# Designing an antibody Fv against SurA

The target was the PpiC domain of the chaperone SurA from Shewanella sp.

Target sequence: DVEYQIGHILIDVPNNPNSEQLEASSKRANAVLERLKSGEDFRRTAIASSSGPKALEGGIWDYMNINEMPTLFAEVINGAKKGDIIGPIKSGAGFHIIKIMD

Starting Fv, numbered sequentially along each chain: VH: QVQLKESGPGLVAPSQSLSITCTVSGFPITQLIFHWVRQPPGKGLEWLGMMYDSGSANYNSALKSRLSISKDNSKSQVFLKMNSLQTDDTAMYYCASRLIWGNRSEPYWGQGTSVTVSS VL: DIVMTQSPSSLAMSVGQKVTMNCKSSQSLLSSKSKRYRLAWYQQKPGQSPKLLIYFASNRASGVPDRFIGSGSGTDFTLTISSVEAEDLADYFCQQSYSTTRTFGGGTKVEIK

Modelled complex:
């Protein structure tokens, strides 16, 4: 089985967001992405900025098979290389940023 | 809180088809992975299949030709269909789910729905 | 399919005793990258839905008491209840998630005498 490990950052949006709230969250997500692409440590950034379930642990998920990954992430992982930082990816929960850890 | 409730026909005649609905509340089903498990009276658990958030499914090898799992995102419902029922398909049928976000989340289970296959 | 064999099929213990039950898989459940065993233990009390106790062979699920101890490696796994309580009356099932086609063991019934 092929397994992947990703880092995950979620920049959440309020429930039923208006356009201003959505725009604000999008700007926060893009700012986080820029910091990561400029070399900021992913784990520290996740602790500081992520609302995701593993945020306090640096956003690092367990190894998962591709068929266990959220569909939202599976396609972008399939073409990506270790170290790639991908996002923002929009969902109902907000904006996601992922890093291919392994 | 994710809540799951199965509903099914209760009693079904042999050779007919079973249709069970798992209704999900408290969380978007697009962010859940689902499993179907059955348990004949007084016996162990038998995994029937699973459905990923994409809607694609894997099935128990012995039952694959008779099983179909599908969902309707707009109704927050997941469906189990089983064809060509026989009396040994009598069981409690459960749906279970876990979140797609993060590592291994603990599964949520429905209460189960009893299905009896009898003439 | 991966065959999961549990033993014993049933046992009866007094409160405070140590309970040991075994689960054997027909092939290794070790994930090559993560070095984790894809084996879970479920508890099912009479009249209730199954409840996850242990995942990755030895990790306790949230809210599971410390007396439940999962161990083992390769193809041989053990669930131990270090000091059984009356509320531990249940059937216990192992399940592998190594294959996309999941399988349960046949179960071990634990009775409290």
């Amino acid at each position: 089985d092929v397994e992947y490990q990703i880092g995950h950052i979620l920049i959440d949006v309020p429930n039923n967001p208006n356009s201003e709230q959505l725009e604000a969250s999008s700007k926060r997500a893009n700012a986080v992405l820029e910091r990561l692409k400029s070399g900021e440590d992913f784990r520290r950034t996740a602790i500081a900025s992520s609302s995701g379930p593993k945020a306090l642990e640096g956003g690092i998920w367990d190894y998962m098979n591709i068929n266990e990954m959220p569909t939202l992430f599976a396609e972008v992982i399939n073409g990506a290389k270790k170290g790639d930082i991908i996002g923002p990816i929009k969902s109902g929960a907000g904006f996601h940023i992922i890093k291919i850890m392994d | 809180q994710v809540q799951l409730k199965e509903s099914g026909p209760g009693l079904v005649a042999p050779s007919q088809s079973l249709s069970i609905t798992c209704t999900v509340s408290g969380f978007p089903i697009t962010q859940l992975i689902f499993h179907w498990v059955r348990q004949p009276p007084g016996k162990g658990l038998e995994w029937l299949g699973m459905m990923y958030d994409s809607g694609s499914a894997n099935y128990n090898s012995a039952l694959k030709s008779r099983l179909s799992i599908s969902k309707d995102n707009s109704k927050s419902q997941v469906f189990l269909k089983m064809n060509s029922l026989q009396t040994d398909d009598t069981a409690m049928y459960y749906c279970a789910s876990r979140l797609i976000w993060g590592n291994r989340s603990e599964p949520y289970w429905g209460q189960g729905t009893s299905v009896t296959v009898s003439s | 399919d991966i065959v999961m064999t549990q033993s014993p099929s049933s046992l009866a213990m007094s409160v405070g005793q140590k309970v040991t039950m075994n689960c054997k898989s027909s092939q290794s459940l070790l994930s090559s990258k993560s070095k984790r065993y894809r084996l879970a233990w479920y508890q099912q009390k009479p009249g209730q839905s199954p409840k996850l106790l242990i995942y990755f062979a030895s990790n306790r699920a949230s809210g599971v008491p410390d007396r439940f101890i999962g161990s083992g490696s390769g193809t041989d796994f053990t669930l131990t209840i270090s000091s059984v309580e009356a509320e531990d009356l249940a059937d216990y099932f192992c399940q592998q998630s190594y294959s996309t086609t999941r399988t349960f063991g046949g179960g071990t019934k634990v009775e409290i005498k």

Every structure and outcome here is a model's prediction, plausible but never measured.

## The VH CDR3 and VL loops

We begin with VH N103R and VL S34A. VH Asn103 had only brushed target Lys54, while VL Ser34 rested against target Tyr63. When both changes entered the starting design, our parent sequence, predicted binding weakened. The model could not place the variant reliably, so we had no contacts to tell us which change mattered.

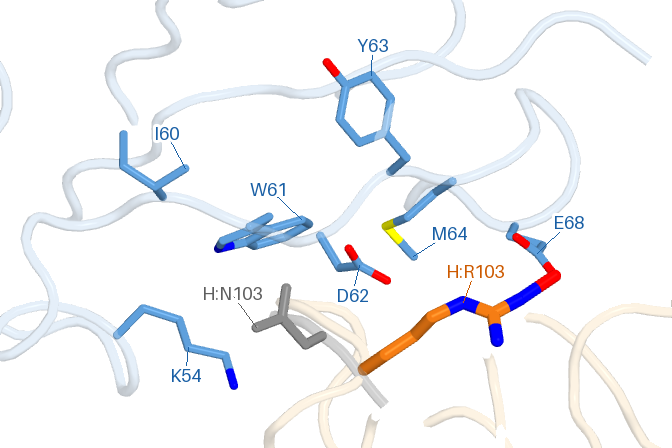
VH N103R near target Lys54, Asp62 and Tyr63, with the old side chain gray, the new one orange and target residues blue. Only one of the repeated predictions is pictured each time, with dashes for its possible hydrogen bonds; the text follows the consensus of the predictions, so the two can differ.

The next variant paired VH I100M with VL S34R. VH Ile100 had leaned on target Pro70, and VL Ser34 on target Tyr63. For this binder, the pair was predicted to hinder binding. No dependable pose emerged. Both new side chains were longer and more flexible, so either might have fitted poorly.

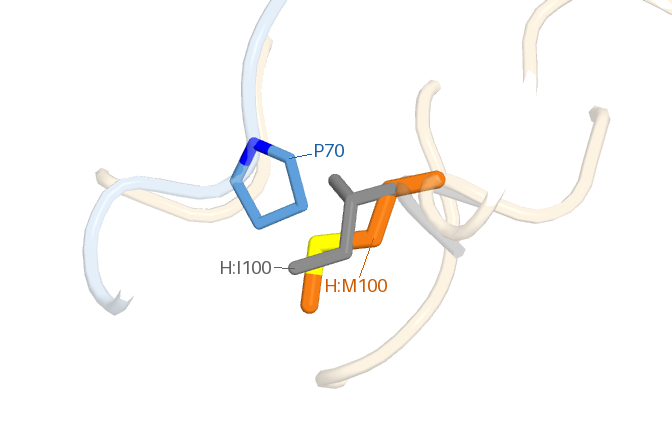
VH I100M beside target Pro70.

Now consider VL R38E. The arginine had formed salt bridges with target Glu3 and Glu68. What this change did, basically, was reduce predicted binding. The geometry was uncertain, but putting a negative charge near two glutamates probably turned attraction into repulsion.

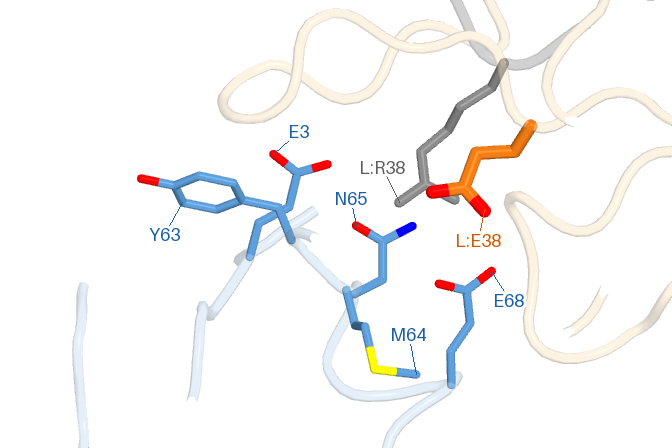
VL R38E with target Glu3, Tyr63 and Glu68.

VL R38F replaced the same bridging arginine with an aromatic ring. In short, predicted binding went down. The model settled on no clear arrangement. Since phenylalanine carried no charge, losing the salt bridges may have been costly even without repulsion.

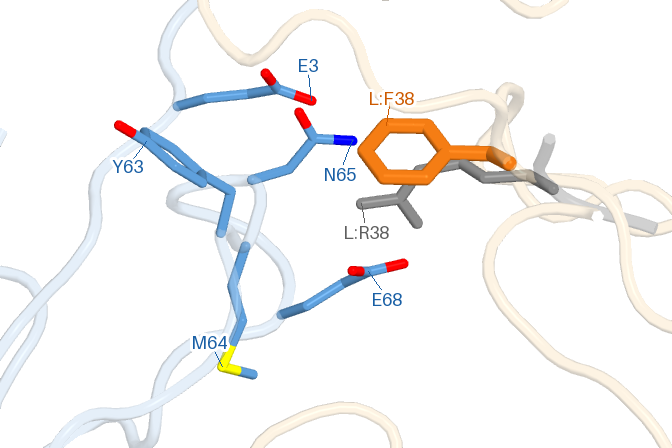
VL R38F among target Glu3, Met64 and Glu68.

Over in VL CDR3, Y98R replaced a tyrosine that just grazed target Asp1. Carrying it, the Fv was predicted to be a weaker binder than the parent sequence. You might have expected a new salt bridge, but there was no trustworthy pose to show one, and the loss went unexplained.

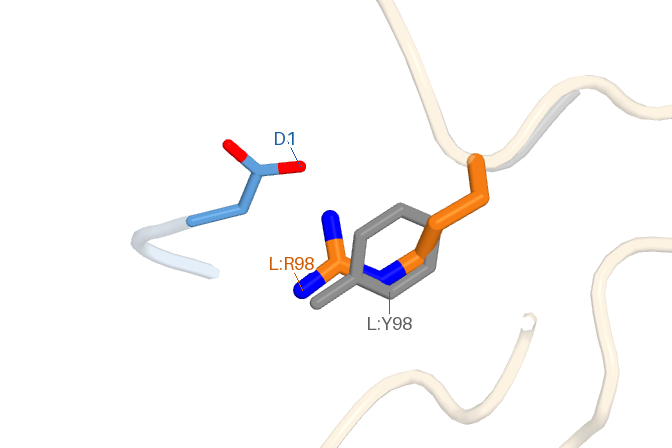
VL Y98R near target Asp1, with the variant laid onto the parent's pose.

VL R38N put a small polar residue in place of the arginine that bridged target Glu3 and Glu68. As for this change, the Fv ended up binding worse in the model. Its placement was unclear. Asparagine could donate hydrogen bonds, but presumably lacked the reach and charge to stand in for arginine.

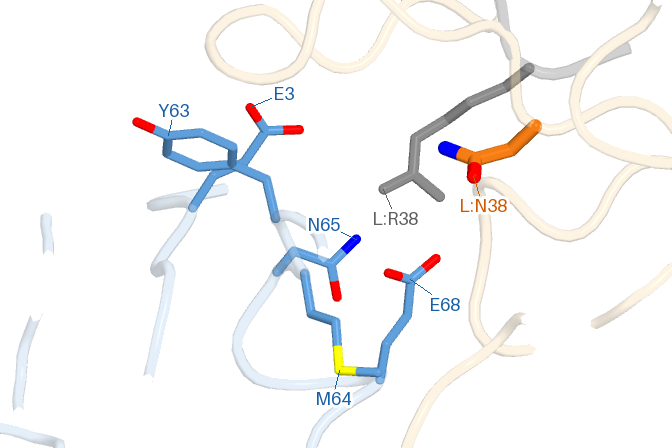
VL R38N with target Glu3, Asn65 and Glu68.

## Around target Pro70, Thr71 and Tyr63

VH S54G and VH I100P came together. The serine had sat against target Thr71, and the isoleucine against target Pro70. When they were introduced into the parent sequence, computed binding weakened. The complex was poorly defined. Glycine might have loosened one loop, or proline distorted the other, but this variant could not separate the two.

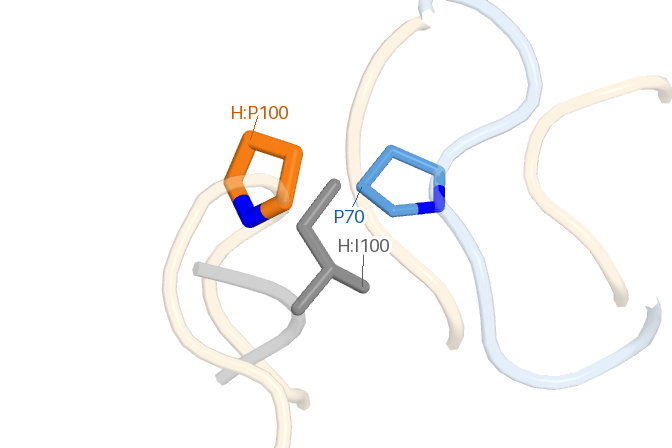
VH I100P beside target Pro70.

VL S34F put a ring where the small serine had met target Tyr63. For this binder, the change hindered predicted binding. Aromatic rings often pack well together, but no reliable pose supported that here. Perhaps there was too little room.

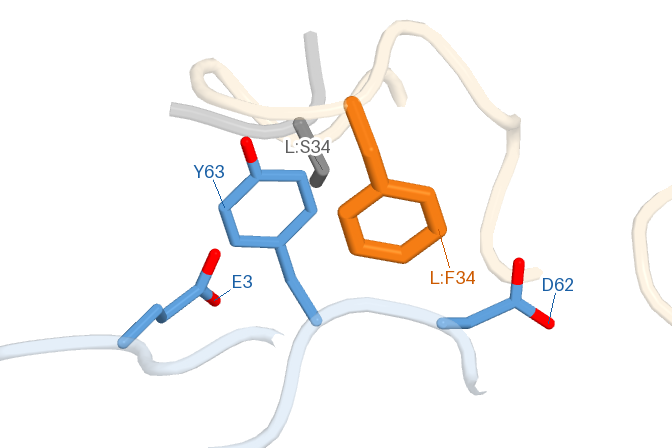
VL S34F near target Glu3, Asp62 and Tyr63.

VL S34Y also placed a ring at that contact with target Tyr63, this time with a hydroxyl. What it did was lower the expected binding. Again the pose was in doubt, though two similar results suggested that bulk was the trouble. The starting design remained the parent sequence.

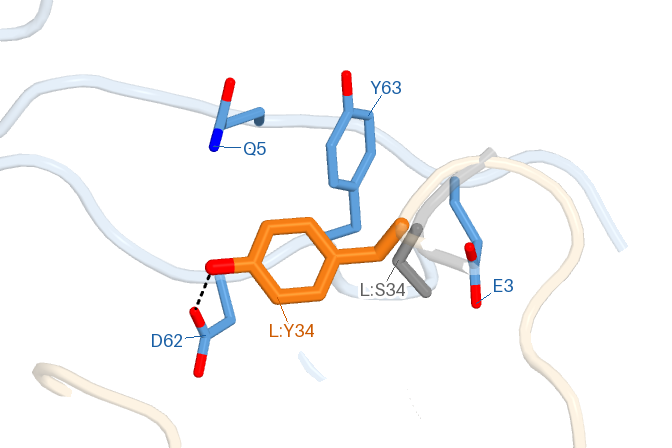
VL S34Y near target Glu3, Gln5, Asp62 and Tyr63.

## Along target Trp61 to Glu68

Then came VH G102N, at a glycine that lightly touched target Trp61 and Met64. In short, predicted binding went up, and this variant became the parent sequence.

The asparagine itself only skimmed target Lys54, Asp62 and Met64, so look at its neighbors. VH Ile100 gained contact with target Trp61. VH Trp101 left target Pro70, Phe73 and His96, settled against target Lys54, and made a backbone-to-backbone hydrogen bond with target Asp62. Replacing the flexible glycine probably favored a loop shape that could pair with the target's backbone.

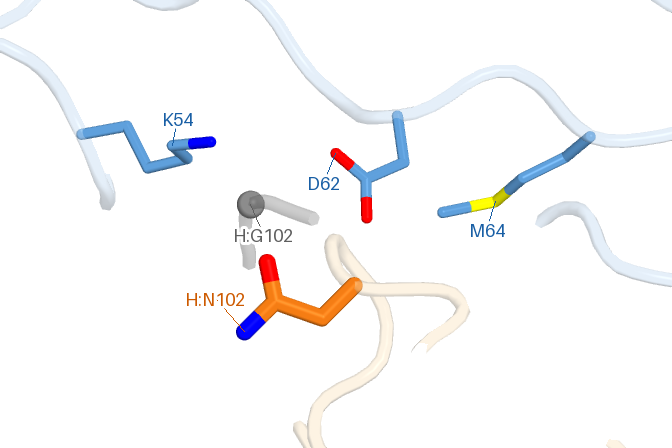
VH G102N near target Lys54, Asp62 and Met64, with the old binder laid onto the new pose.

On that background came VL R38K with VL R102M. VL Arg38 had bridged target Glu3 and Glu68, while VL Arg102 scarcely reached that same Glu68. Carrying both changes, the Fv was expected to bind more weakly than the parent sequence. No firm pose resulted. Lysine kept the charge but may have missed arginine's broader hydrogen bonding, or the methionine may have removed a useful charge.

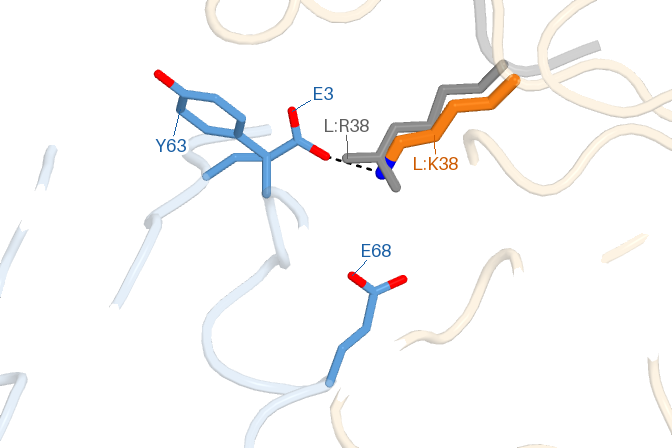
VL R38K with target Glu3, Tyr63 and Glu68.

Next, VH I33L was combined with VL S34A. VH Ile33 had no consistent target contact, while VL Ser34 by then touched target Tyr63 and hydrogen-bonded through its backbone to target Glu3. As for this pair, the Fv ended up binding far better in the model, and both changes joined the parent sequence.

VH Leu33 now lay against target Glu68, and VL Ala34 kept the contact with target Tyr63 without the hydrogen bond. Elsewhere, VH Arg98 gained a salt bridge to target Glu68, VH Asn102 a hydrogen bond to target Lys54, and VL Arg38 one to the backbone of target Tyr63. VH Ser54 lost its packing with target Thr71, as did VL Lys33 with target Glu3.

Leucine's different branching may have helped seat target Glu68. But remember that VL S34A had also appeared in a variant predicted to be weaker. Neither change was tried alone, so neither could take the credit.

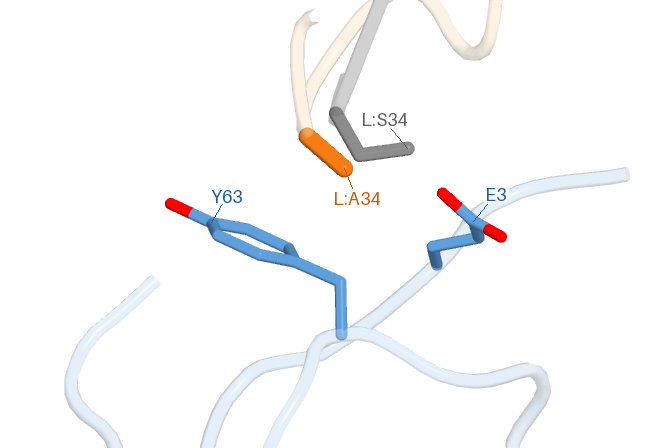
VL S34A beside target Glu3 and Tyr63.

VH N103D then arrived with VL R38Y. VH Asn103 had hydrogen-bonded through its backbone to target Asp62, and VL Arg38 had a salt bridge to target Glu3. Both also hydrogen-bonded to the backbone of target Tyr63. When these changes entered the parent sequence, predicted binding weakened sharply. There was no credible pose, but I would suspect disrupted hydrogen bonds and a more negative binder facing an acidic surface.

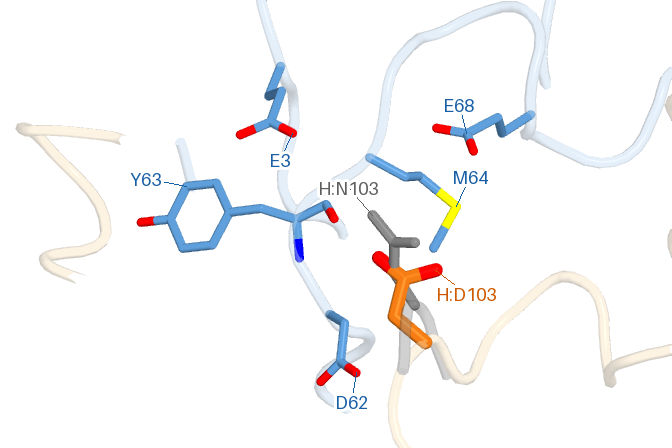
VH N103D near target Asp62, Tyr63 and Glu68, with the variant laid onto the parent's pose.

VL K33W replaced a lysine that hydrogen-bonded to the backbone of target Glu3, lay along target Tyr63 and formed a salt bridge with target Asp102. For this binder, tryptophan greatly hindered predicted binding. Its contacts could not be assigned with confidence. A rigid, neutral ring probably could not substitute for a slender chain with a charged tip.

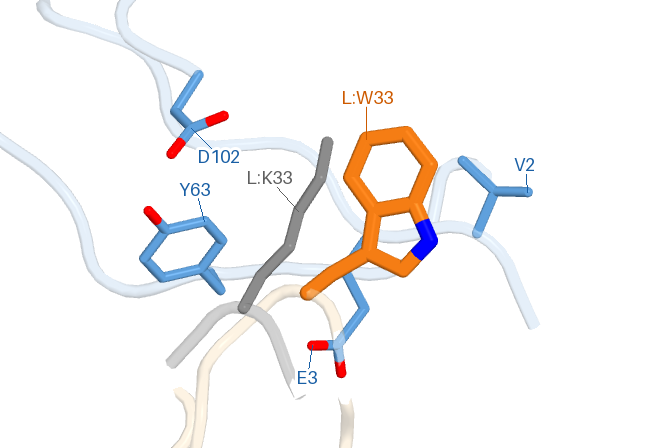
VL K33W among target Val2, Glu3, Tyr63 and Asp102.

VH N103H changed only the asparagine that bonded to target Asp62 and the backbone of target Tyr63. What it did, basically, was cut predicted binding steeply. This time we had contacts to read. Histidine kept the bond to target Asp62, but traded the one to target Tyr63 for one to target Glu68. That suggested asparagine's particular fit to the target backbone mattered more than simply having a hydrogen bond.

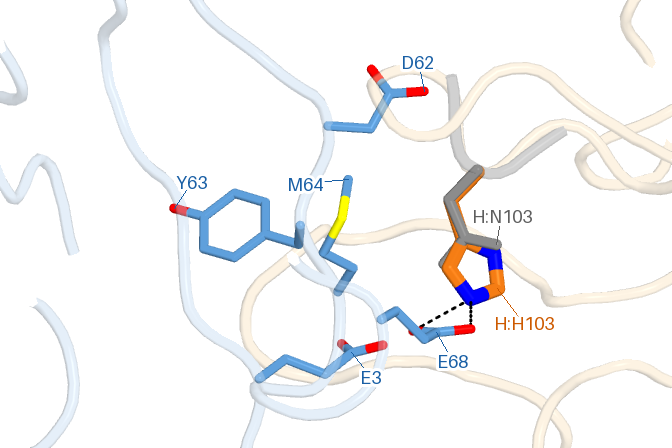
VH N103H with target Asp62, Tyr63 and Glu68.

## VH CDR2 and the target helix

VH S54A removed the hydroxyl from a serine whose backbone hydrogen-bonded to target Thr71. In short, predicted binding rose, and the change was kept.

The alanine made no lasting target contact, but its neighbors shifted. VH Met50 came against target Glu68, VH Tyr52 moved from target Asn67 and Glu68 to Pro70, and VH Asp53 moved its packing from target Pro70 to Thr71. The benefit was probably indirect, through a reseating of the loop.

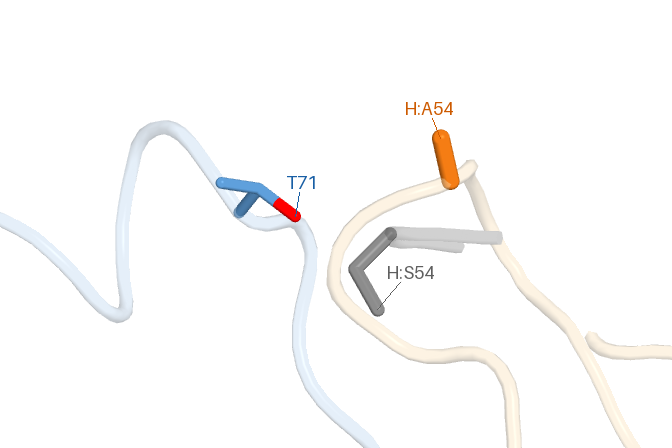
VH S54A beside target Thr71.

## What this target wanted

The best design carried VH I33L, S54A and G102N, plus VL S34A. It had a confidently modelled interface and was predicted to bind far better than the start.

Final Fv: VH: QVQLKESGPGLVAPSQSLSITCTVSGFPITQLLFHWVRQPPGKGLEWLGMMYDAGSANYNSALKSRLSISKDNSKSQVFLKMNSLQTDDTAMYYCASRLIWNNRSEPYWGQGTSVTVSS VL: DIVMTQSPSSLAMSVGQKVTMNCKSSQSLLSSKAKRYRLAWYQQKPGQSPKLLIYFASNRASGVPDRFIGSGSGTDFTLTISSVEAEDLADYFCQQSYSTTRTFGGGTKVEIK

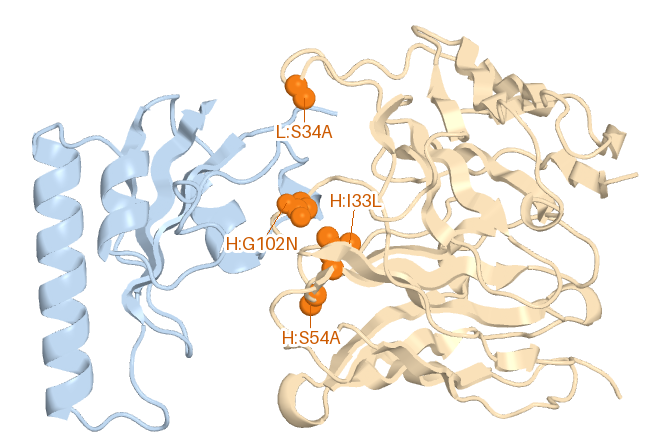
The final complex, with the target pale blue, the binder pale orange and side chains that differ from the start as orange spheres.

So what did the predictions favor? First, positive side chains facing the target's acids: VL Arg38 at Glu3, VH Arg98 and VL Arg102 at Glu68, and VH Arg104 at Asp62. Second, well-placed hydrogen bonds to the target's backbone: VH Trp101 to Asp62, VH Asn103 and VL Arg38 to Tyr63, VL Lys33 to Glu3, and VH Asp53 to Thr71.

Third, they favored hydrophobic and aromatic packing around those bonds, with VH Ile100 and Trp101 on target Trp61, VH Leu33 and Met50 on target Glu68, and VH Tyr52 on target Pro70. Asparagine at VH 102 and alanine at VH 54 seemed to help by positioning their neighbors.

The predictions argued against replacing VL Arg38, putting large rings at VL 33 or 34, or exchanging VH Asn103 for histidine.